Engineer: A tyrosine sits among hydrophobic side chains on a helical face of our target, a Peptidase M15C domain-containing protein, possibly just one domain of it.

Target sequence: MKLSEKQIIFSKNIASLIVYADMIGIDLTFGDAFRSESQILLNFFGYKVVKGGLFGVKLVKHRKLSKTLKSLHAKRLAVDFNFFVNGELTYDKEKLLELGEFWEGLHPDNKWGGFWKFLDTPHFQMNN

Starting minibinder: QLSKKEKAALLAKKYYKRYKKMKAYLKKSKKKGNLTPAALKVFKKEKKRALRIFKLMKRYRKTGGKDPALKAEAEKLLRRGQ

Here is the predicted structure of the unmutated complex.
Amino acid sequence: MKLSEKQIIFSKNIASLIVYADMIGIDLTFGDAFRSESQILLNFFGYKVVKGGLFGVKLVKHRKLSKTLKSLHAKRLAVDFNFFVNGELTYDKEKLLELGEFWEGLHPDNKWGGFWKFLDTPHFQMNN
Amino acid sequence: QLSKKEKAALLAKKYYKRYKKMKAYLKKSKKKGNLTPAALKVFKKEKKRALRIFKLMKRYRKTGGKDPALKAEAEKLLRRGQ
Repeated sequence: MKLSEKQIIFSKNIASLIVYADMIGIDLTFGDAFRSESQILLNFFGYKVVKGGLFGVKLVKHRKLSKTLKSLHAKRLAVDFNFFVNGELTYDKEKLLELGEFWEGLHPDNKWGGFWKFLDTPHFQMNN
Repeated sequence: QLSKKEKAALLAKKYYKRYKKMKAYLKKSKKKGNLTPAALKVFKKEKKRALRIFKLMKRYRKTGGKDPALKAEAEKLLRRGQ
């Protein structure tokens, strides 16, 4: 299957996920969808870019945000969400379990970060 | 603290609302072809689950919360899709 064909399926699955979330009383806002190679490197090595320096930008230390240099966000096959239940922000696995199960039921390659050993409840992806 | 009867009434209202939303969405979406076949199947399953939970909670409420078999069946459905 071509990458673009997988991306089309992923986008349709995300639309279904957003609709289902509303039906079960979970409001969503987007976090990251696409993530550039540069941002992947920054997250892995614990840096951020700020204004300043000789060329108008510089690297400063920041906490590490990722344990991997590989990201399906770079292939537009992953998205993060923020969740609100009764107006309150939540990342609680139990409150989001129905949403994660729905996602994984849409395609055999769909994975929710809430089922992972290293818990990542915002994260929804389609394996490539 | 809500009684068992009051909790059943709230759950019945909640799942009837879900059922209605899914029923309306599926009717609208079938004609447009904007759902993958897998998404259609999952929405149909969730609609049926919501209606089943609604019916069981109505019956449990009518028994005054005294039928533990009805409650056990509804709790099974609440924990996972069927």

Analyst: That is the target's Tyr20, with Val19, Met23 and Phe102 nearby and acidic Glu98 to one side. The binder meets them with its first two helices. Every structure and outcome here is a computed prediction, with no assay behind it.

Engineer: Is Y15T+R18E likely to make the binder stickier?

Analyst: No, likely far less sticky, with no reliable pose. Binder Arg18 had lain against target Ile24 and formed a salt bridge with Glu98, which Tyr15 grazed. A glutamate there plausibly repels Glu98, though either edit could be responsible.

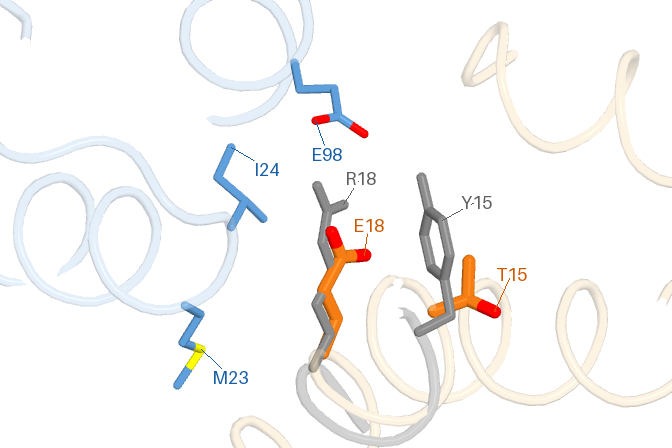
R18E and Y15T by target Met23, Ile24 and Glu98, with old side chains gray, new ones orange and target residues blue. Here and below, any dashes link polar atoms that lie close in one sampled model; the discussion ignores those that don't recur across predictions.

Engineer: Assume M22I+V42A. Is binding predicted to drop?

Analyst: No, it's predicted to rise, and this becomes the working design. Binder Ile22 keeps target Met23 but lets go of Tyr20. Ala42 keeps Phe102 but gives up Leu106, while binder Glu46 now reaches Phe102. Smaller side chains may let the helices settle more snugly, but neither edit can be credited alone.

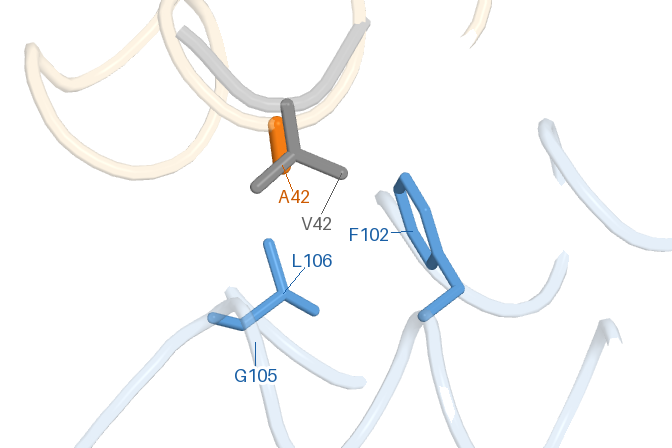
V42A beside target Phe102, Gly105 and Leu106.

Engineer: Does Y25F+A42W represent an improvement?

Analyst: No, a large predicted regression. Binder Phe25 covers target Val19 and Met23 as tyrosine did, and Trp42 adds Gly105 to its Phe102 contact. But hydrogen bonds from binder Tyr15 to Glu98 and Glu46 to Tyr20 vanish, perhaps because the bulky ring nudges the helices.

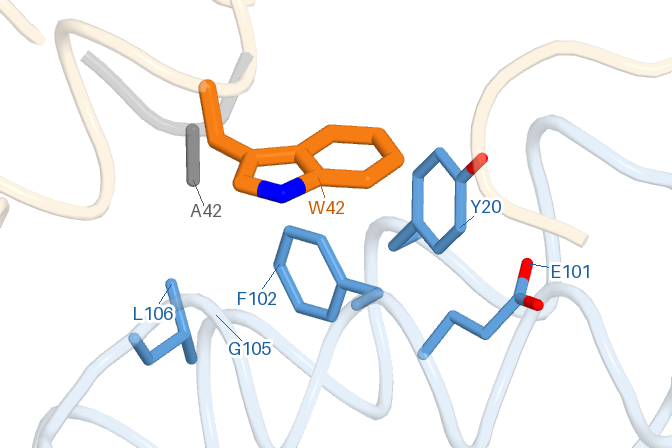
A42W amid target Tyr20, Phe102, Gly105 and Leu106.

Engineer: Would K21R+A42V make it stickier?

Analyst: No, likely less sticky. Binder Arg21 keeps lysine's contact with target Met23 and adds a salt bridge and backbone hydrogen bond to Asp22. Val42 reaches beyond Phe102 to Gly105 and Leu106. These gains don't explain the decline.

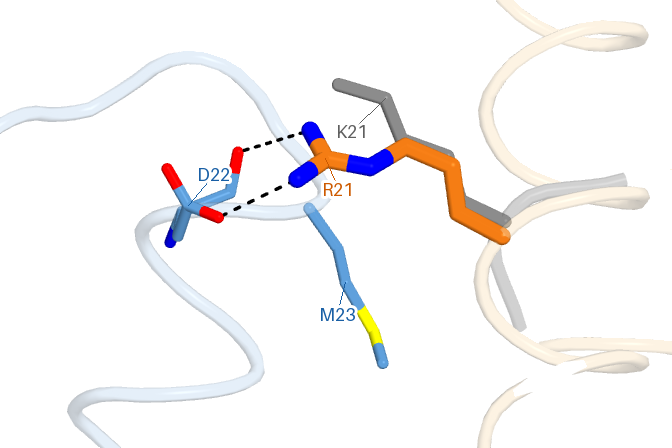
K21R beside target Asp22 and Met23.

Engineer: With Y15Q+R18H+P68K, is binding predicted to drop?

Analyst: Yes, steeply, and the binder's placement becomes uncertain. Its Tyr15 and Arg18 both held target Glu98, whereas Pro68 had no lasting contact. Replacing both of those partners together is the likely cost.

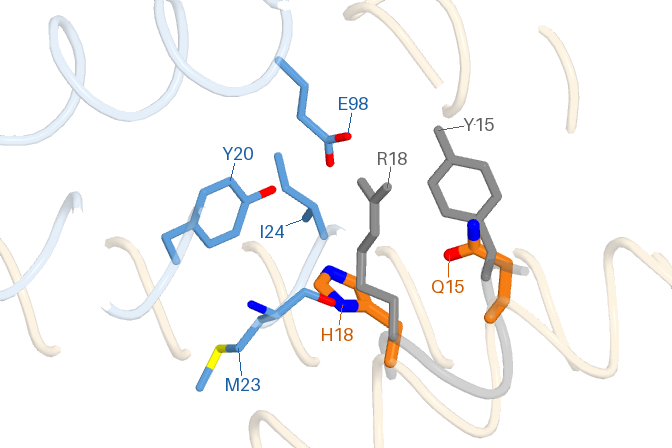
R18H and Y15Q near target Ile24 and Glu98.

Engineer: Is F43V+Q82R an improvement?

Analyst: No, predicted binding is neither better nor worse. Binder Phe43 spanned target Ser16, Val19, Tyr20, Met23 and Phe102; valine keeps only Tyr20 and Met23. Position 82 trades Leu97 for a brush with Glu101, and the Tyr15 and Glu46 hydrogen bonds go. A new salt bridge from binder Lys21 to Asp22 may compensate. We keep the working design.

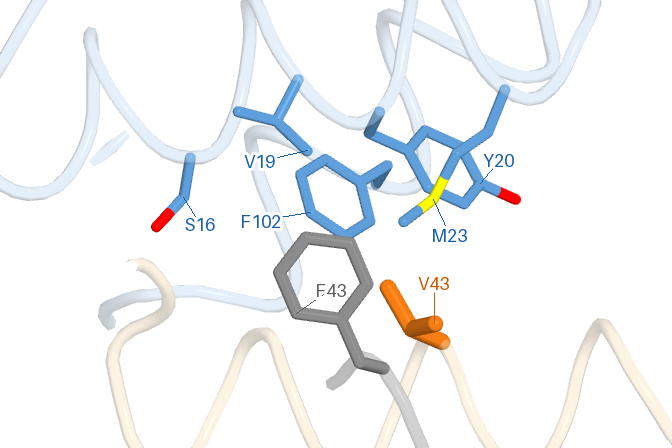
F43V facing target Ser16, Val19, Tyr20, Met23 and Phe102.

Engineer: Is Y25L+A42V likely to be stickier?

Analyst: No, likely far less sticky. Binder Leu25 still meets target Val19 and Met23, and Val42 again adds Gly105 and Leu106. Yet binder Phe43 loses Val19 and Glu46 loses Phe102, so the new shapes may disturb neighboring packing.

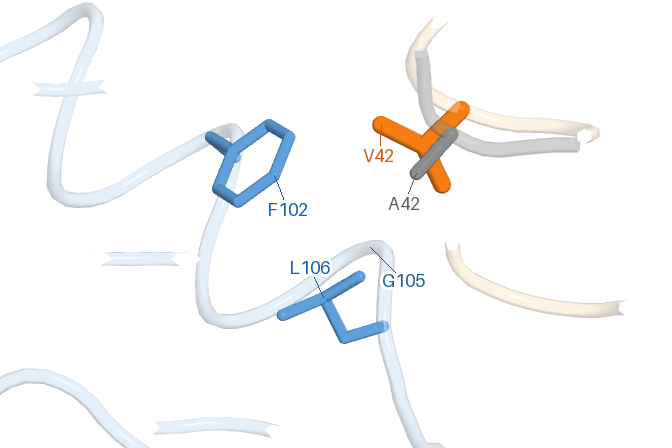
A42V against target Phe102, Gly105 and Leu106.

Engineer: Assume Y25H+R49E. Does predicted binding drop?

Analyst: Yes, it drops. Binder His25 preserves the contacts with target Val19 and Met23, but Glu49 abandons arginine's salt bridge to Glu98. Putting like charges together is a plausible cause, though histidine may contribute.

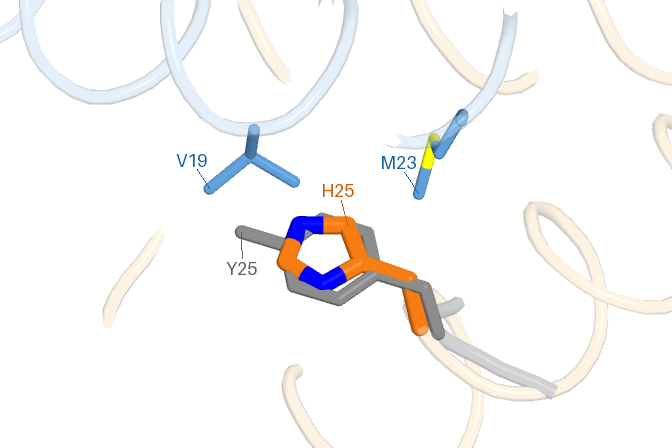
Y25H beside target Val19 and Met23.

Engineer: Does I22Q+E46W improve things?

Analyst: No, a large predicted regression. Binder Gln22 still touches target Met23, with a more polar side chain. Trp46 lies against Tyr20, Glu101 and Phe102 but lacks glutamate's hydrogen bond to Tyr20, and binder Tyr15 loses its bond to Glu98. Added bulk seems a poor trade for those bonds.

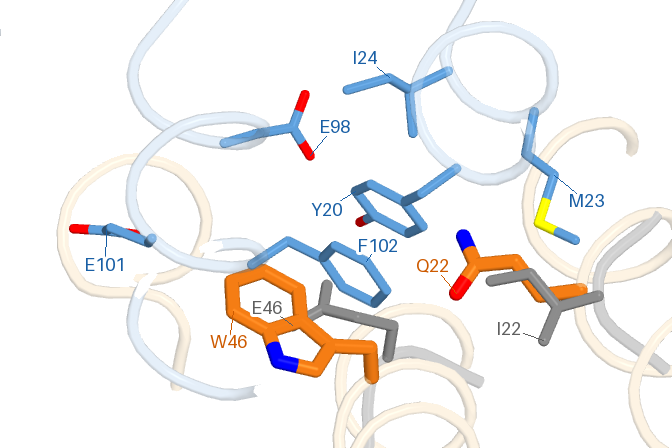
E46W and I22Q near target Tyr20, Met23, Glu101 and Phe102.

Engineer: Would R18K+A42G+F43M be stickier?

Analyst: No, likely much less sticky, and the binder shifts. Its Lys18 only skims target Tyr20 and Glu98, without arginine's salt bridge. Gly42 swaps Phe102 for a backbone hydrogen bond to Ser16, which Met43 no longer touches. The Tyr15 and Glu46 hydrogen bonds disappear, and glycine may also loosen the helix.

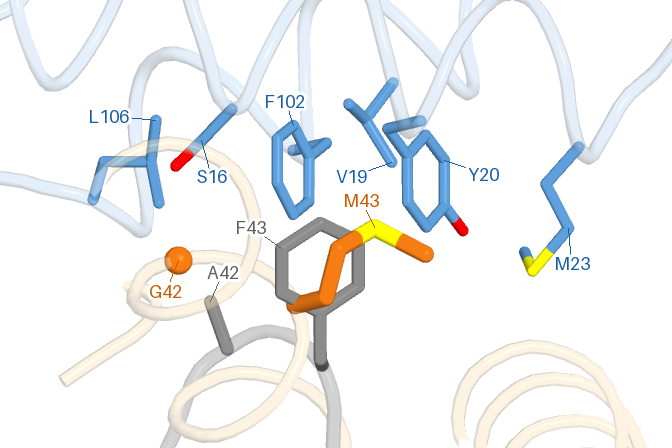
F43M and A42G near target Ser16, Val19, Tyr20, Met23 and Phe102.

Engineer: Take K28E+A74V+G81F. Is binding predicted to drop?

Analyst: No, it's predicted to rise, so all three join the working design. None of these binder positions holds the target steadily before or after, so contacts don't explain the gain. An effect on the binder's own fold is possible.

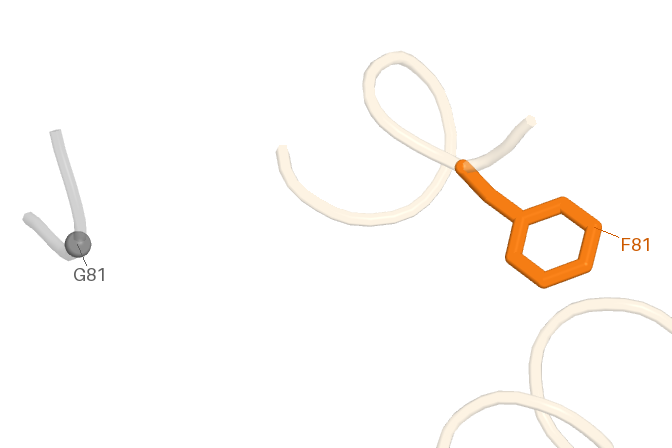
G81F, with the old binder laid onto the new pose and no target residue near enough to draw.

Engineer: Is R18H+A50K an improvement?

Analyst: No, it's computed to be about equal. Binder His18 keeps target Ile24 but loses the Glu98 salt bridge. Lys50 forms one where alanine had no steady contact, suggesting that the positive charge can come from either helix.

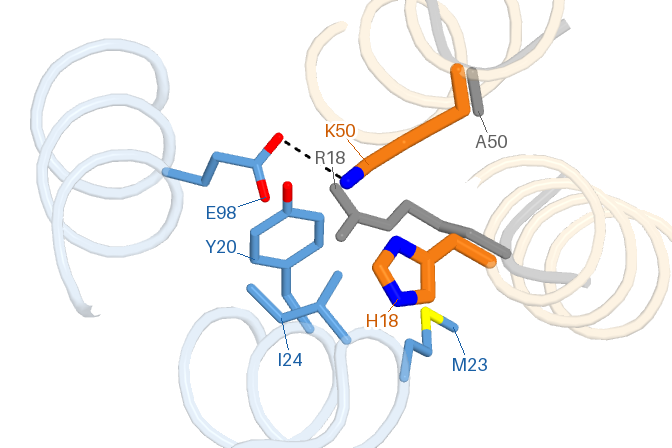
R18H and A50K around target Ile24 and Glu98.

Engineer: Is R18H+A50K+K76R likely to be stickier?

Analyst: No, likely unchanged, and the working design stands. Binder Lys50 again takes over target Glu98 from position 18. Position 76, on the third helix, stays off the interface with either side chain.

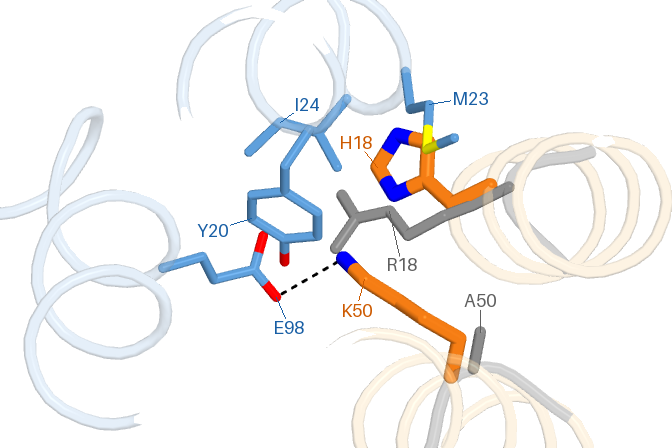
R18H and A50K near target Tyr20, Ile24 and Glu98.

Engineer: Assume K20L+A50K. Is a drop predicted?

Analyst: Yes, binding is predicted to fall. Binder Lys50 gains a salt bridge to target Glu98 and a hydrogen bond to Tyr20, while binder position 20 stays clear of the target either way. The contacts leave this unexplained; the leucine may be at fault, or Lys50 may be unhelpful while Arg18 remains.

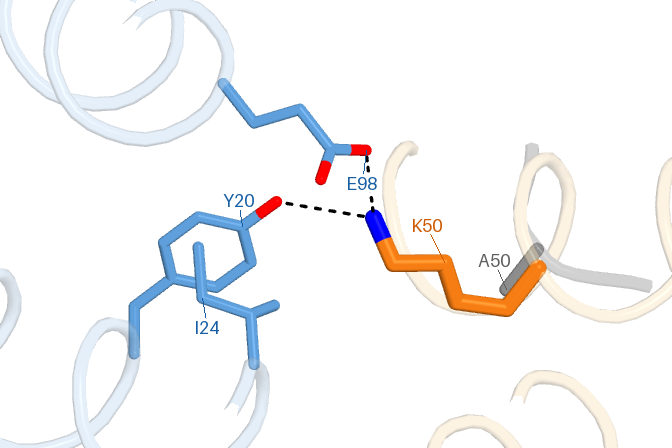
A50K near target Tyr20, Ile24 and Glu98.

Engineer: Does Y25F+A39L+Q82W represent an improvement?

Analyst: No, a large predicted regression, with a shifted pose. Binder Phe25 retains target Val19 and Met23, and Trp82 loses a faint Lys95 contact. Leu39 presses on Ser16 and Val19, where alanine only grazed Ser16 and Leu106, and may push the binder aside. Binder Tyr15, Arg18 and Arg49 pick up Glu101, while Ala42 loses Phe102.

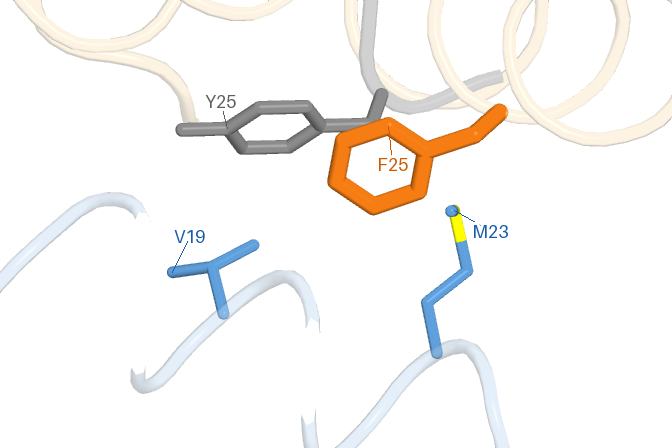
Y25F over target Val19 and Met23.

Engineer: Would A38M+A39K+E46N make it stickier?

Analyst: No, likely far less sticky. Binder Met38 extends from a slight touch on target Leu106 to packing against it and His107, while Lys39 just skims Ser16. Asn46 keeps the Tyr20 hydrogen bond but loses Phe102. Preserving that bond is apparently not enough.

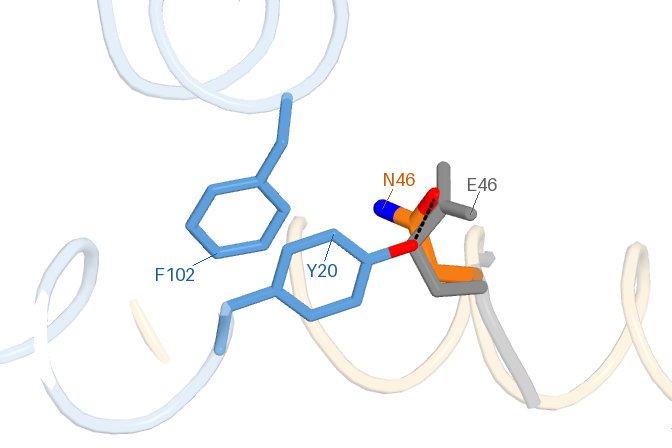
E46N beside target Tyr20 and Phe102.

Engineer: With R18H+F43L+R49Y, is binding predicted to drop?

Analyst: Yes, sharply, and no dependable pose emerges. Both binder arginines that paired with target Glu98 are gone, with no Lys50 to substitute. Phe43 also surrenders its broad ring. Since valine was tolerated there in another combination, I suspect the lost charges more.

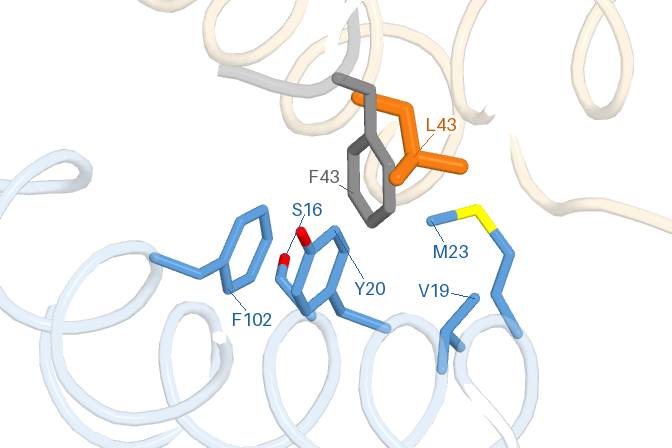
F43L facing target Ser16, Val19, Tyr20, Met23 and Phe102.

Engineer: Which design is best overall, and what does this target want?

Analyst: The best carries M22I+K28E+V42A+A74V+G81F. It is predicted to bind far better than the start, with a confidently modelled interface.

Final sequence: QLSKKEKAALLAKKYYKRYKKIKAYLKESKKKGNLTPAALKAFKKEKKRALRIFKLMKRYRKTGGKDPALKAEVEKLLRRFQ

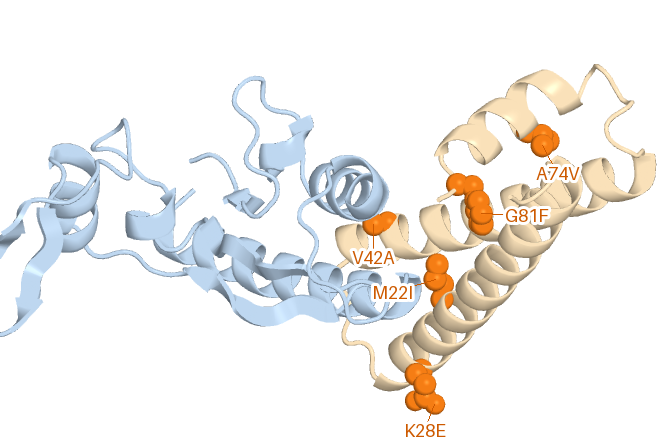
The final complex, with the target pale blue, the binder pale orange and side chains changed from the start as orange spheres.

Analyst: The predictions favor hydrophobic cover for target Val19, Tyr20, Met23 and Phe102, supplied by binder Ile22, Tyr25, Ala42 and Phe43, with the Lys21 side chain also lying along Met23. Position 43 shows some tolerance, whereas every variant replacing Tyr25 or Ala42 fares worse, always alongside other edits.

They also favor binder Glu46, which hydrogen-bonds to target Tyr20 while touching Phe102. Target Glu98 suits a hydrogen bond from Tyr15 and positive charges from Arg18 and Arg49, though Lys50 appears able to stand in for Arg18. The predictions argue against acidic side chains facing Glu98, extra bulk at binder positions 38, 39, 42 and 46, and assuming that added contacts mean tighter binding.